# Mutating a minibinder against an archease domain-containing protein

The target is an archease domain-containing protein from a Euryarchaeota archaeon.

Target sequence: MDPRMGHQMASKKWEVIPTTADVGFMAHAATIPELFMVASTALQCIRLGLEPGETLPGSNGDNIVLELKKSQRLDRDLVVWLEEINWIAESKTAAVHIQSVNYDKDVLHASGVLCNDIFLDPVIEVKAVTFHELELSEVFSDSGKVLGYRAKVILDV

Starting binder sequence: GIKERFKKLLEEEKYEEAFKLVKEAVEKGEISKQDGKLPLFALLRTIVRRGVKSEHLPTIKSSLLEAYKGKPYERIIKKKLEKLQ

Structure prediction before any mutation:
């Protein structure tokens, strides 16, 4: 087990990165699809003022499907993904509960549930998902096997 | 449910009752302390947006500041609440 993954409180898959003027998160996952799901949760929790370990509200709503064209840059794909999630959350005053993400050829497919609720007004309005200090890294074992992935994202708030 | 009652109270501009509803629901364990934060922010933003004077505004802001004290969001929450004067 990767010591960093094993020592990061088993129930937490992301953490807050406070900055002087903005806020960000560090997300951890075993796979790229899971990383995108965790990052989506982190962004929306930050938007609602919720901390790691707190549950993204909402449980009922319409099914949604998202398709995004992949690029040559996985880190750029993450930003495009998060911008789409934020746009939906802002435009519909909603929470987007992503249930699956699949990478297929040149397209990222995602499905989930769009939950609307009066309680989903933003606490911390996310104006943009930035490229500032953007990081997306593989985590390797001593033998060179990919153990997981980590992403750092800074939000303009 | 509590959410429907809260929405109705906001529509009827009964902000004191909306505040009490959330506070009592948290105290009784009917909703978690975390879940209680969201309706308090919604109440605060509604009061400020509509330009309604509320004797509860300082108390609501104070409660939210205390909930975030010493936590990662404290600085940004404080900044956002200052803008809702």
């Amino acid at each position: 087990m990767d010591p960093r993954m094993g020592h990061q409180m088993a129930s937490k898959k992301w953490e807050v990165i406070p900055t002087t003027a903005d806020v960000g998160f560090m997300a951890h996952a075993a796979t790229i699809p899971e990383l995108f799901m965790v990052a989506s949760t982190a962004l929306q929790c930050i938007r609602l003022g919720l901390e790691p370990g707190e549950t993204l509200p909402g449980s009922n709503g319409d099914n949604i499907v998202l398709e995004l064209k992949k690029s040559q840059r996985l880190d750029r794909d993450l930003v495009v993904w998060l911008e789409e999630i934020n746009w939906i959350a802002e435009s519909k005053t909603a929470a987007v509960h992503i249930q699956s993400v699949n990478y297929d050829k040149d397209v990222l497919h995602a499905s989930g549930v769009l939950c609307n609720d009066i309680f989903l007004d933003p606490v911390i309005e996310v104006k943009a998902v930035t490229f500032h200090e953007l990081e997306l890294s593989e985590v390797f074992s001593d033998s060179g096997k990919v153990l997981g992935y980590r992403a750092k994202v800074i939000l303009d708030v | 449910g509590i959410k429907e009652r809260f929405k109705k109270l906001l529509e009827e501009e009964k902000y004191e009752e909306a505040f009490k509803l959330v506070k009592e629901a948290v105290e009784k364990g009917e909703i978690s302390k975390q879940d209680g934060k969201l309706p308090l922010f919604a109440l605060l933003r509604t009061i400020v947006r509509r330009g309604v004077k509320s004797e509860h505004l300082p108390t609501i802001k104070s409660s939210l500041l205390e909930a975030y004290k010493g936590k990662p969001y404290e600085r940004i929450i404080k900044k956002k609440l200052e803008k809702l004067q």

Every structure and binding outcome described here is a computational prediction, and nothing has been measured.

## Design 1: Lys3Glu, Pro39Met and Lys80Gln

With Lys3Glu, Pro39Met and Lys80Gln, predicted binding is greatly improved. Binder Lys80 only grazes the target, whereas Gln80 packs against target Ile124 and hydrogen-bonds to the backbone of Glu125. Binder positions 3 and 39 still touch target Phe119, although Glu3 loses the lysine's salt bridge to Asp117. Binder Arg45 and Arg49 gain contacts with target Pro122 and Asp121, respectively.

Removing a proline may also steady the binder's third helix, but the three effects cannot be separated. All three mutations form the new baseline, the best design so far.

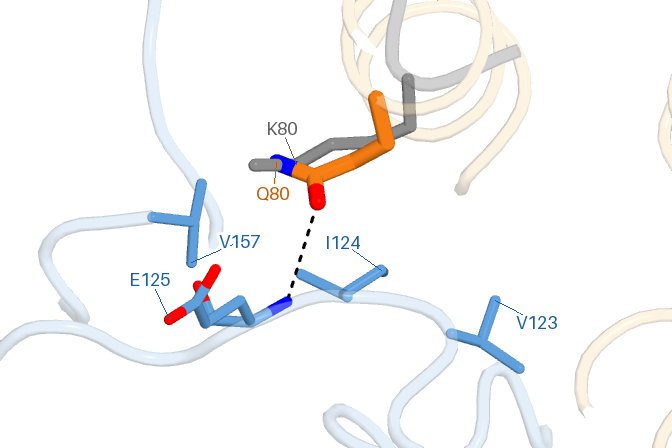
Lys80Gln beside target Val123, Ile124, Glu125 and Val157, with the old side chain gray, the new one orange and target residues blue. Each close-up shows one of several predicted models, with close polar atoms joined by dashes; the text goes by what most predictions agree on, which may be fewer bonds.

## Design 2: Arg45Val

Arg45Val is predicted to be very harmful. The arginine hydrogen-bonds to the backbone of target Pro122 and Val123 and packs on the proline, while valine merely brushes Asp121. This target loop probably needs a long side chain that can donate hydrogen bonds. The baseline keeps Arg45.

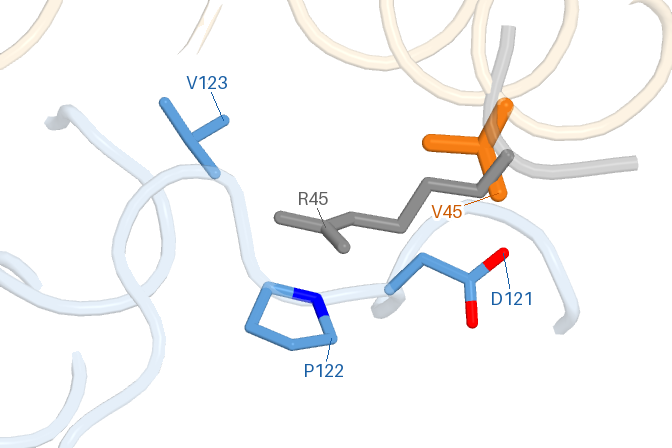
Arg45Val with target Asp121, Pro122 and Val123.

## Design 3: Ala42Asp

Ala42Asp gives a poorer predicted binder. Both side chains touch target Phe119, but aspartate brings a negative charge to that nonpolar ring, which is probably costly. Binder Arg45 also loses part of its hold on the target loop. Ala42 stays.

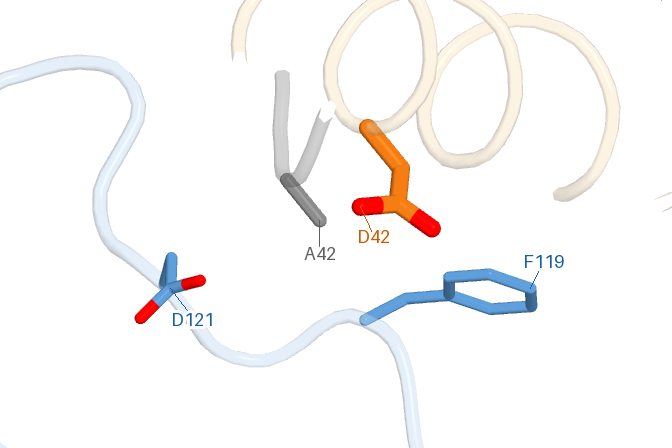
Ala42Asp with target Phe119 and Asp121.

## Design 4: Tyr73Lys

Tyr73Lys sharply reduces predicted binding. The tyrosine, in the binder's fifth helix, lies against a largely hydrophobic target patch that includes Val16, Val23, Ile46, Leu50 and Ile124. Lysine keeps a hydrogen bond to the Leu50 backbone and adds a salt bridge to target Glu51, but gives up most of the packing. The charge pair apparently cannot compensate, and the baseline is unchanged.

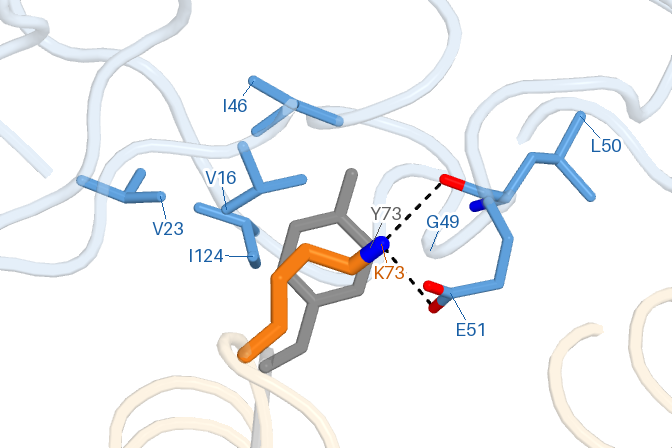
Tyr73Lys among target Val16, Val23, Ile46, Leu50, Glu51 and Ile124.

## Design 5: Tyr73Leu

With Tyr73Leu, predicted binding is improved. Leucine loses the tyrosine's contacts with target Val23, Ile46 and Ile124 but still packs on Val16, Gly49, Leu50 and Glu51, and it forms a backbone hydrogen bond with Glu51. Binder Lys71 and Pro72 now meet target Glu51, and binder Ile76 reaches Val23. A compact hydrophobic residue may let its neighbors settle closer. Leu73 joins the baseline.

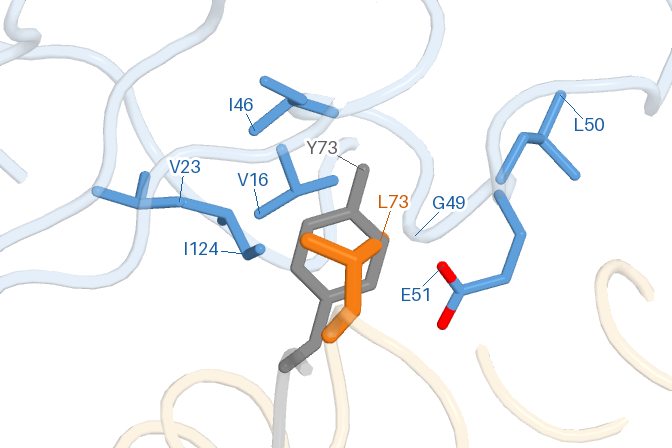
Tyr73Leu among target Val16, Val23, Ile46, Leu50, Glu51 and Ile124.

## Design 6: Leu73Asn

Leu73Asn is predicted to be harmful. Asparagine hydrogen-bonds to target Leu50 and Glu51 but no longer packs on Val16, Gly49 or Leu50. Since it is close to leucine in size, the result suggests that nonpolar contact matters more here than added hydrogen bonds. Leu73 is retained.

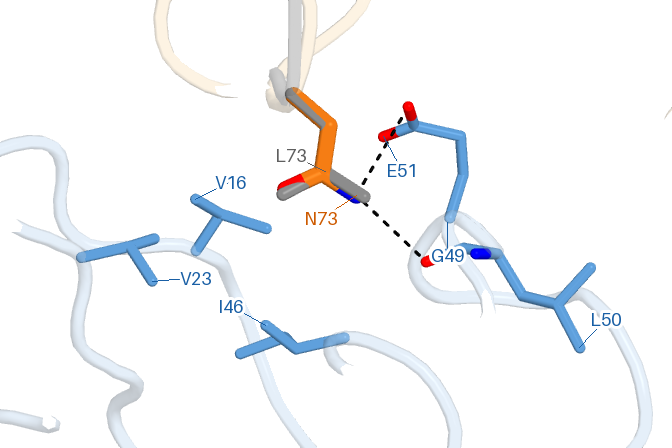
Leu73Asn with target Val16, Gly49, Leu50 and Glu51.

## Design 7: Gln34Tyr and Glu74Tyr

Together, Gln34Tyr and Glu74Tyr reduce predicted binding. Binder Gln34 packs on target Leu50 and hydrogen-bonds to the Thr55 backbone, whereas Tyr34 rests on Glu54. Binder position 74 hardly reaches target Glu51 with either residue. The lost glutamine contacts may explain the result, although either mutation could contribute. Neither is kept.

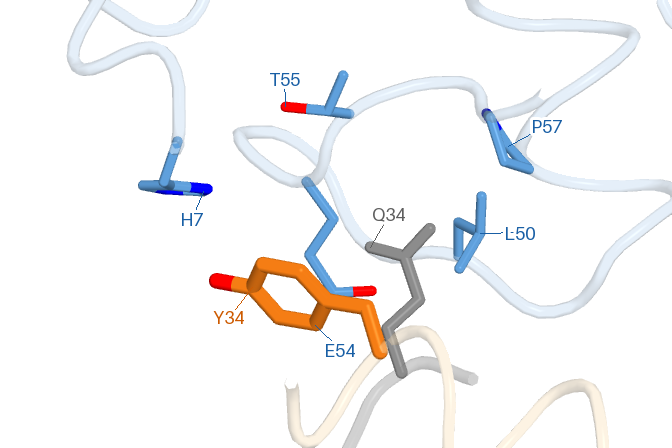
Gln34Tyr with target Leu50, Glu54, Thr55 and Pro57.

## Design 8: Gln34Ala, Lys37Arg and Leu73Gln

Combining Gln34Ala, Lys37Arg and Leu73Gln makes a poorer predicted binder. Binder Arg37 preserves the salt bridge to target Glu54, while Ala34 trades the Leu50 and Thr55 contacts for packing on Glu54. Binder Gln73 only skims the patch that leucine covers, which fits the earlier polar substitutions, though its own effect is not isolated. The baseline stands.

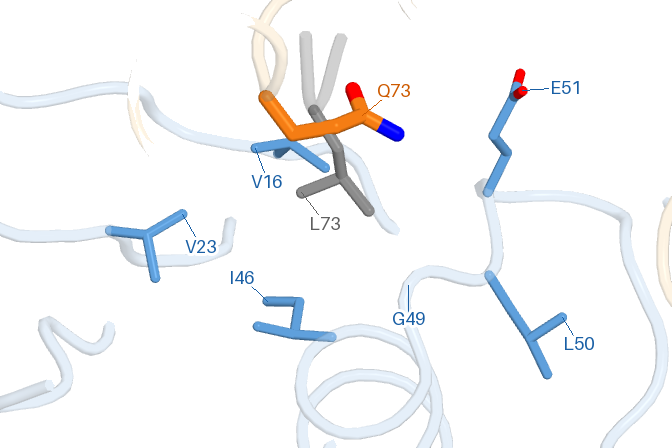
Leu73Gln with target Val16, Gly49, Leu50 and Glu51.

## Design 9: Met39Val and Ile76Phe

With Met39Val and Ile76Phe, predicted binding is essentially unchanged. Binder Val39 packs on target Phe119, as methionine does. Binder Phe76 keeps the contact with target Val23 but exchanges Ile124 and Val157 for Pro18 and Asp22. Both sites may tolerate other hydrophobic shapes, unless opposing effects cancel. Neither mutation is carried forward.

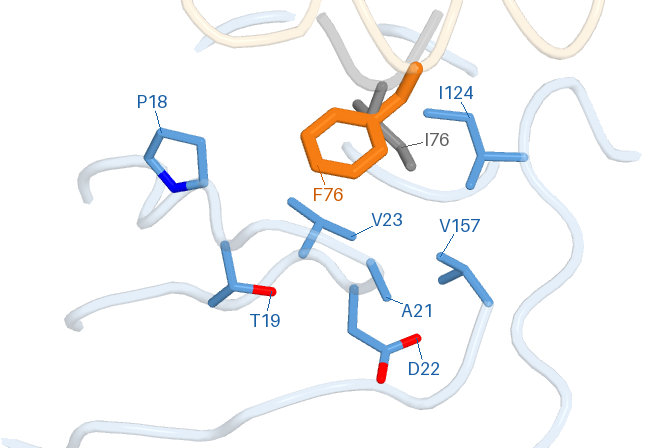
Ile76Phe with target Pro18, Asp22, Val23, Ile124 and Val157.

## Design 10: Leu73Asn and Arg75Asn

The pair Leu73Asn and Arg75Asn is predicted to be harmful. Neither asparagine holds a stable target contact, so the binder loses leucine's packing and arginine's hydrogen bonds to the backbone of target Thr19 and Thr20. Leu73Asn alone already reduces predicted binding, leaving the cost of Arg75Asn uncertain. Both are dropped.

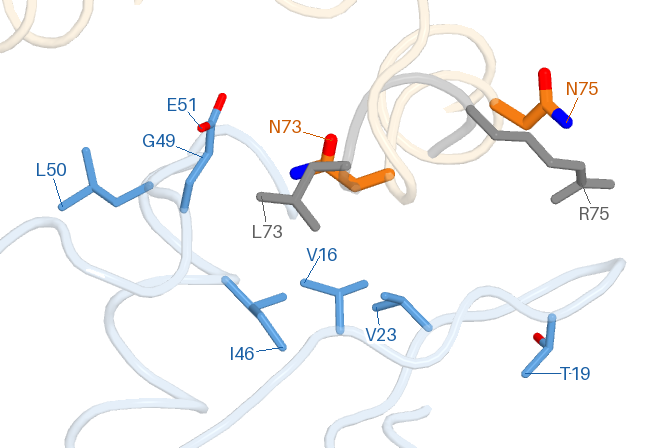
Leu73Asn and Arg75Asn with target Val16, Thr19, Leu50 and Glu51.

## Design 11: Leu57Ile and Pro72Ile

Leu57Ile with Pro72Ile yields a better predicted binder. In the loop before the binder's fifth helix, Ile72 keeps proline's packing on target Val16 and Glu51 and adds a backbone hydrogen bond to Glu51. Unlike proline, isoleucine has a backbone NH to donate. Binder Leu38, Ala42 and Leu73 gain packing on target Leu48, Asp121 and Ile124, respectively, while binder Lys37 loses its salt bridge.

Binder position 57 has no lasting target contact before or after, but an indirect contribution remains possible. Both mutations enter the baseline.

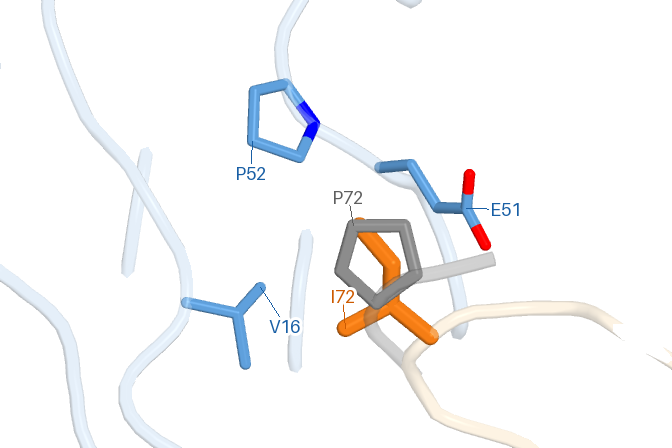
Pro72Ile with target Val16, Glu51 and Pro52.

## Design 12: Met39Trp, Phe41Asp and Arg45Met

Met39Trp, Phe41Asp and Arg45Met reduce predicted binding drastically. The binder's placement becomes too uncertain to assign new contacts. In the baseline, Met39 packs on target Phe119, Phe41 packs on Val123, and Arg45 hydrogen-bonds to the loop backbone. Added bulk, a charge at a hydrophobic contact and lost hydrogen bonds could each contribute. None is adopted.

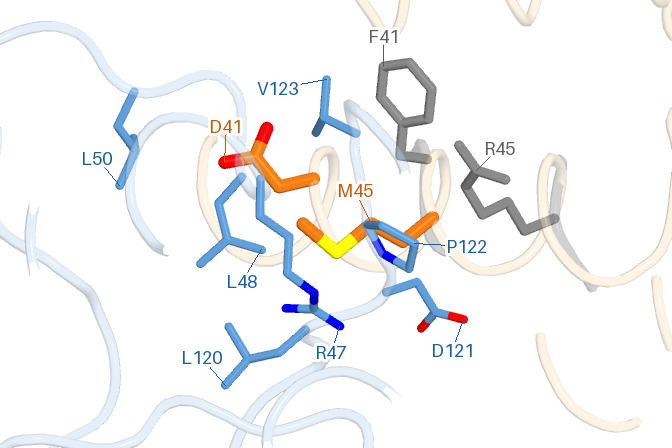
Arg45Met and Phe41Asp, laid onto the baseline's pose, with target Leu48, Asp121, Pro122 and Val123.

## Design 13: Lys71Asp

Lys71Asp is predicted to be harmless. Aspartate touches target Glu51, as lysine does, and sits near the like charges of Glu51 and Glu54. The contacts do not explain why this repulsion is tolerated. Without a gain, the baseline keeps Lys71.

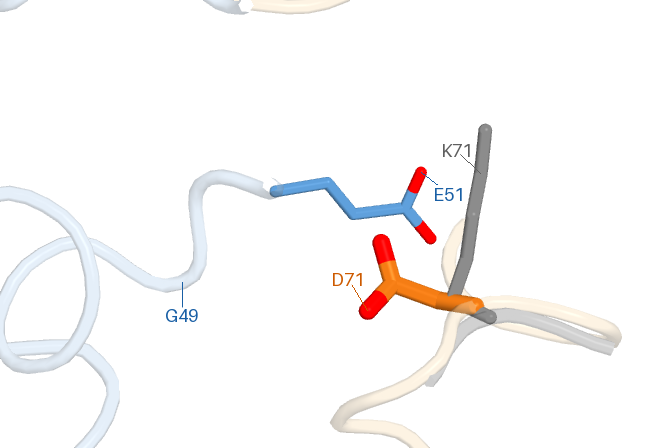
Lys71Asp with target Gly49 and Glu51.

## Design 14: Phe6Ile, Ile77Gly and Lys79Met

Phe6Ile, Ile77Gly and Lys79Met make a much poorer predicted binder. Binder Ile6 loses the packing on target Phe119, Gly77 loses it on Val123 and Ile124, and Met79 cannot replace lysine's hydrogen bond to the Thr20 backbone. Glycine may also destabilize the helix. The loss cannot be assigned to one mutation, and all are discarded.

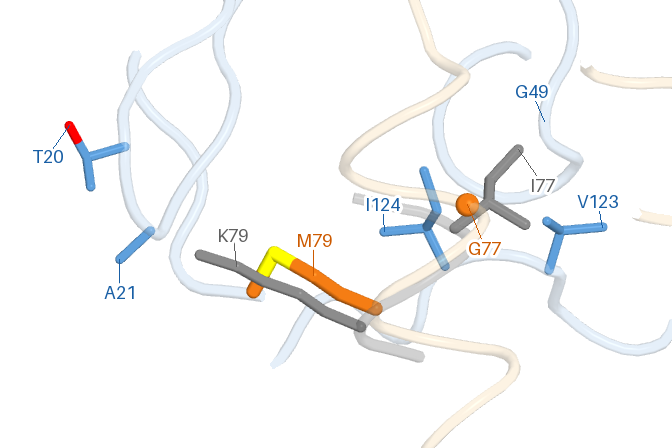
Ile77Gly and Lys79Met with target Thr20, Ala21, Val123 and Ile124.

## Design 15: Ile76Met, Gln80Tyr and Lys83Ile

With Ile76Met, Gln80Tyr and Lys83Ile, predicted binding is reduced. Binder Met76 stays on target Ile124 and swaps Asp22 for Val157. Binder Tyr80 moves from target Ile124 to Val123 and lacks glutamine's hydrogen bond to Glu125. Binder Ile83 removes a like charge near target Lys127, but any relief seems outweighed by the other changes. The baseline is retained.

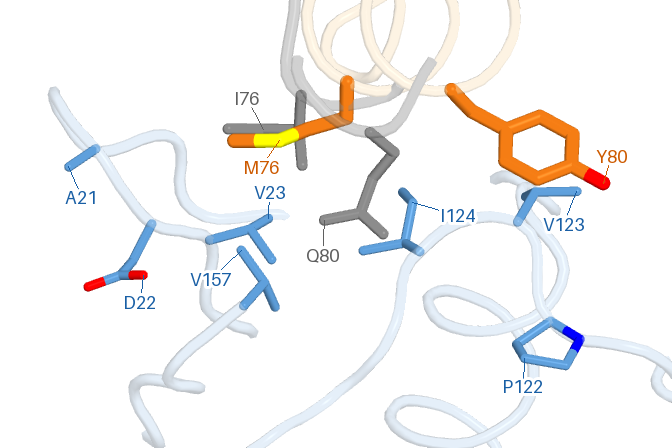
Ile76Met and Gln80Tyr with target Asp22, Val123, Ile124 and Val157.

## Design 16: Ile72Phe

Ile72Phe is predicted to be harmful. Phenylalanine keeps isoleucine's contacts and also reaches target Pro52. However, binder Leu38, Ala42 and Arg45 lose packing on target Leu48, Asp121 and Pro122, even as binder Gln34 and Lys37 gain contacts. The larger ring may shift the binder at the expense of its third helix's fit. Ile72 stays.

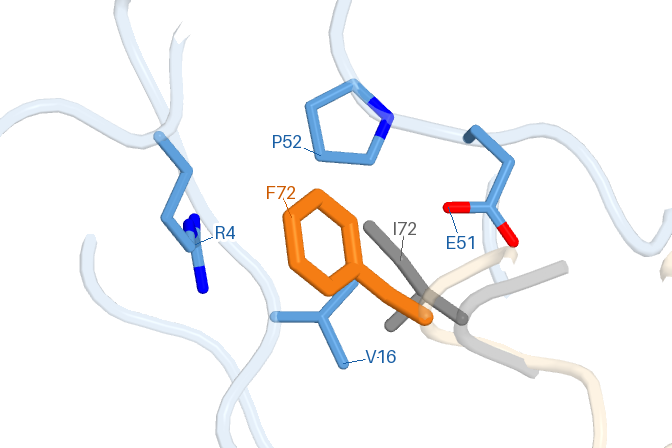
Ile72Phe with target Val16, Glu51 and Pro52.

## Design 17: Arg45Leu, Arg49Tyr and Leu73Met

Arg45Leu, Arg49Tyr and Leu73Met give a poorer predicted binder. Binder Leu45 packs on target Asp121 without arginine's backbone hydrogen bonds, and binder Tyr49 loses the salt bridge to Asp121. Binder Met73 keeps target Val16 but exchanges Gly49 and Ile124 for Ile46 and Glu51. Losing the arginines is a plausible cause, though methionine's effect is unresolved. The baseline stands.

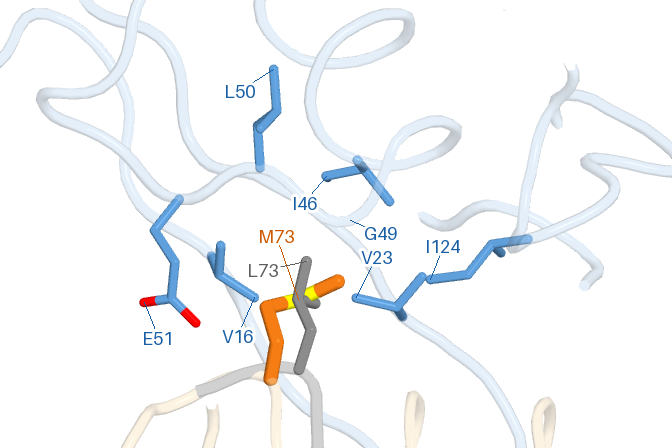
Leu73Met among target Val16, Ile46, Gly49, Glu51 and Ile124.

## The final design

Design 11 is the best overall, carrying Lys3Glu, Pro39Met, Leu57Ile, Pro72Ile, Tyr73Leu and Lys80Gln. It is a far better predicted binder than the starting design, with a confidently modelled interface.

Final binder sequence: GIEERFKKLLEEEKYEEAFKLVKEAVEKGEISKQDGKLMLFALLRTIVRRGVKSEHIPTIKSSLLEAYKGKILERIIKKQLEKLQ

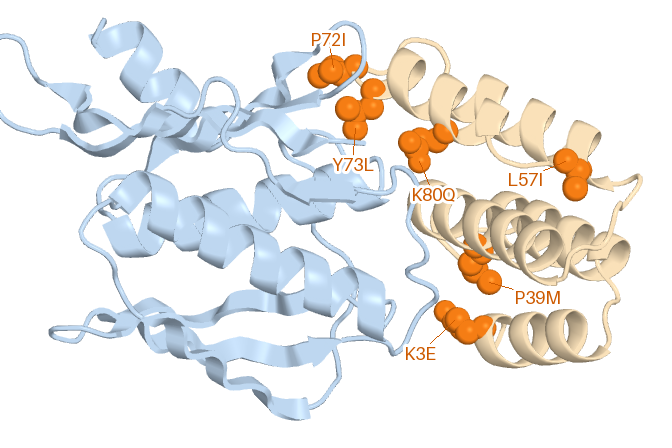
The final complex, with the target pale blue, the binder pale orange and side chains that differ from the start as orange spheres.

## What this target wants from a binder

The predictions favor a compact hydrophobic residue at binder position 73, against target Val16, Gly49 and Ile124. Leucine does best among those tried. Next door, at 72, they favor isoleucine over the bulkier phenylalanine.

Along the target loop from Phe119 to Glu125, they favor binder Arg45 for backbone hydrogen bonds and nonpolar Ala42 against Phe119. The best design also covers target Phe119, Val123 and Ile124 with hydrophobic residues at binder positions 6, 39, 41, 76 and 77, and makes polar contacts through Arg49, Lys79 and Gln80. Evidence for these positions comes only from combined mutations. Binder position 71 appears to tolerate either charge.

The predictions argue against charged or small polar residues at binder position 73, a negative charge at 42, and a short nonpolar replacement for Arg45. An added salt bridge or hydrogen bond does not appear to repay the loss of well-fitted hydrophobic packing.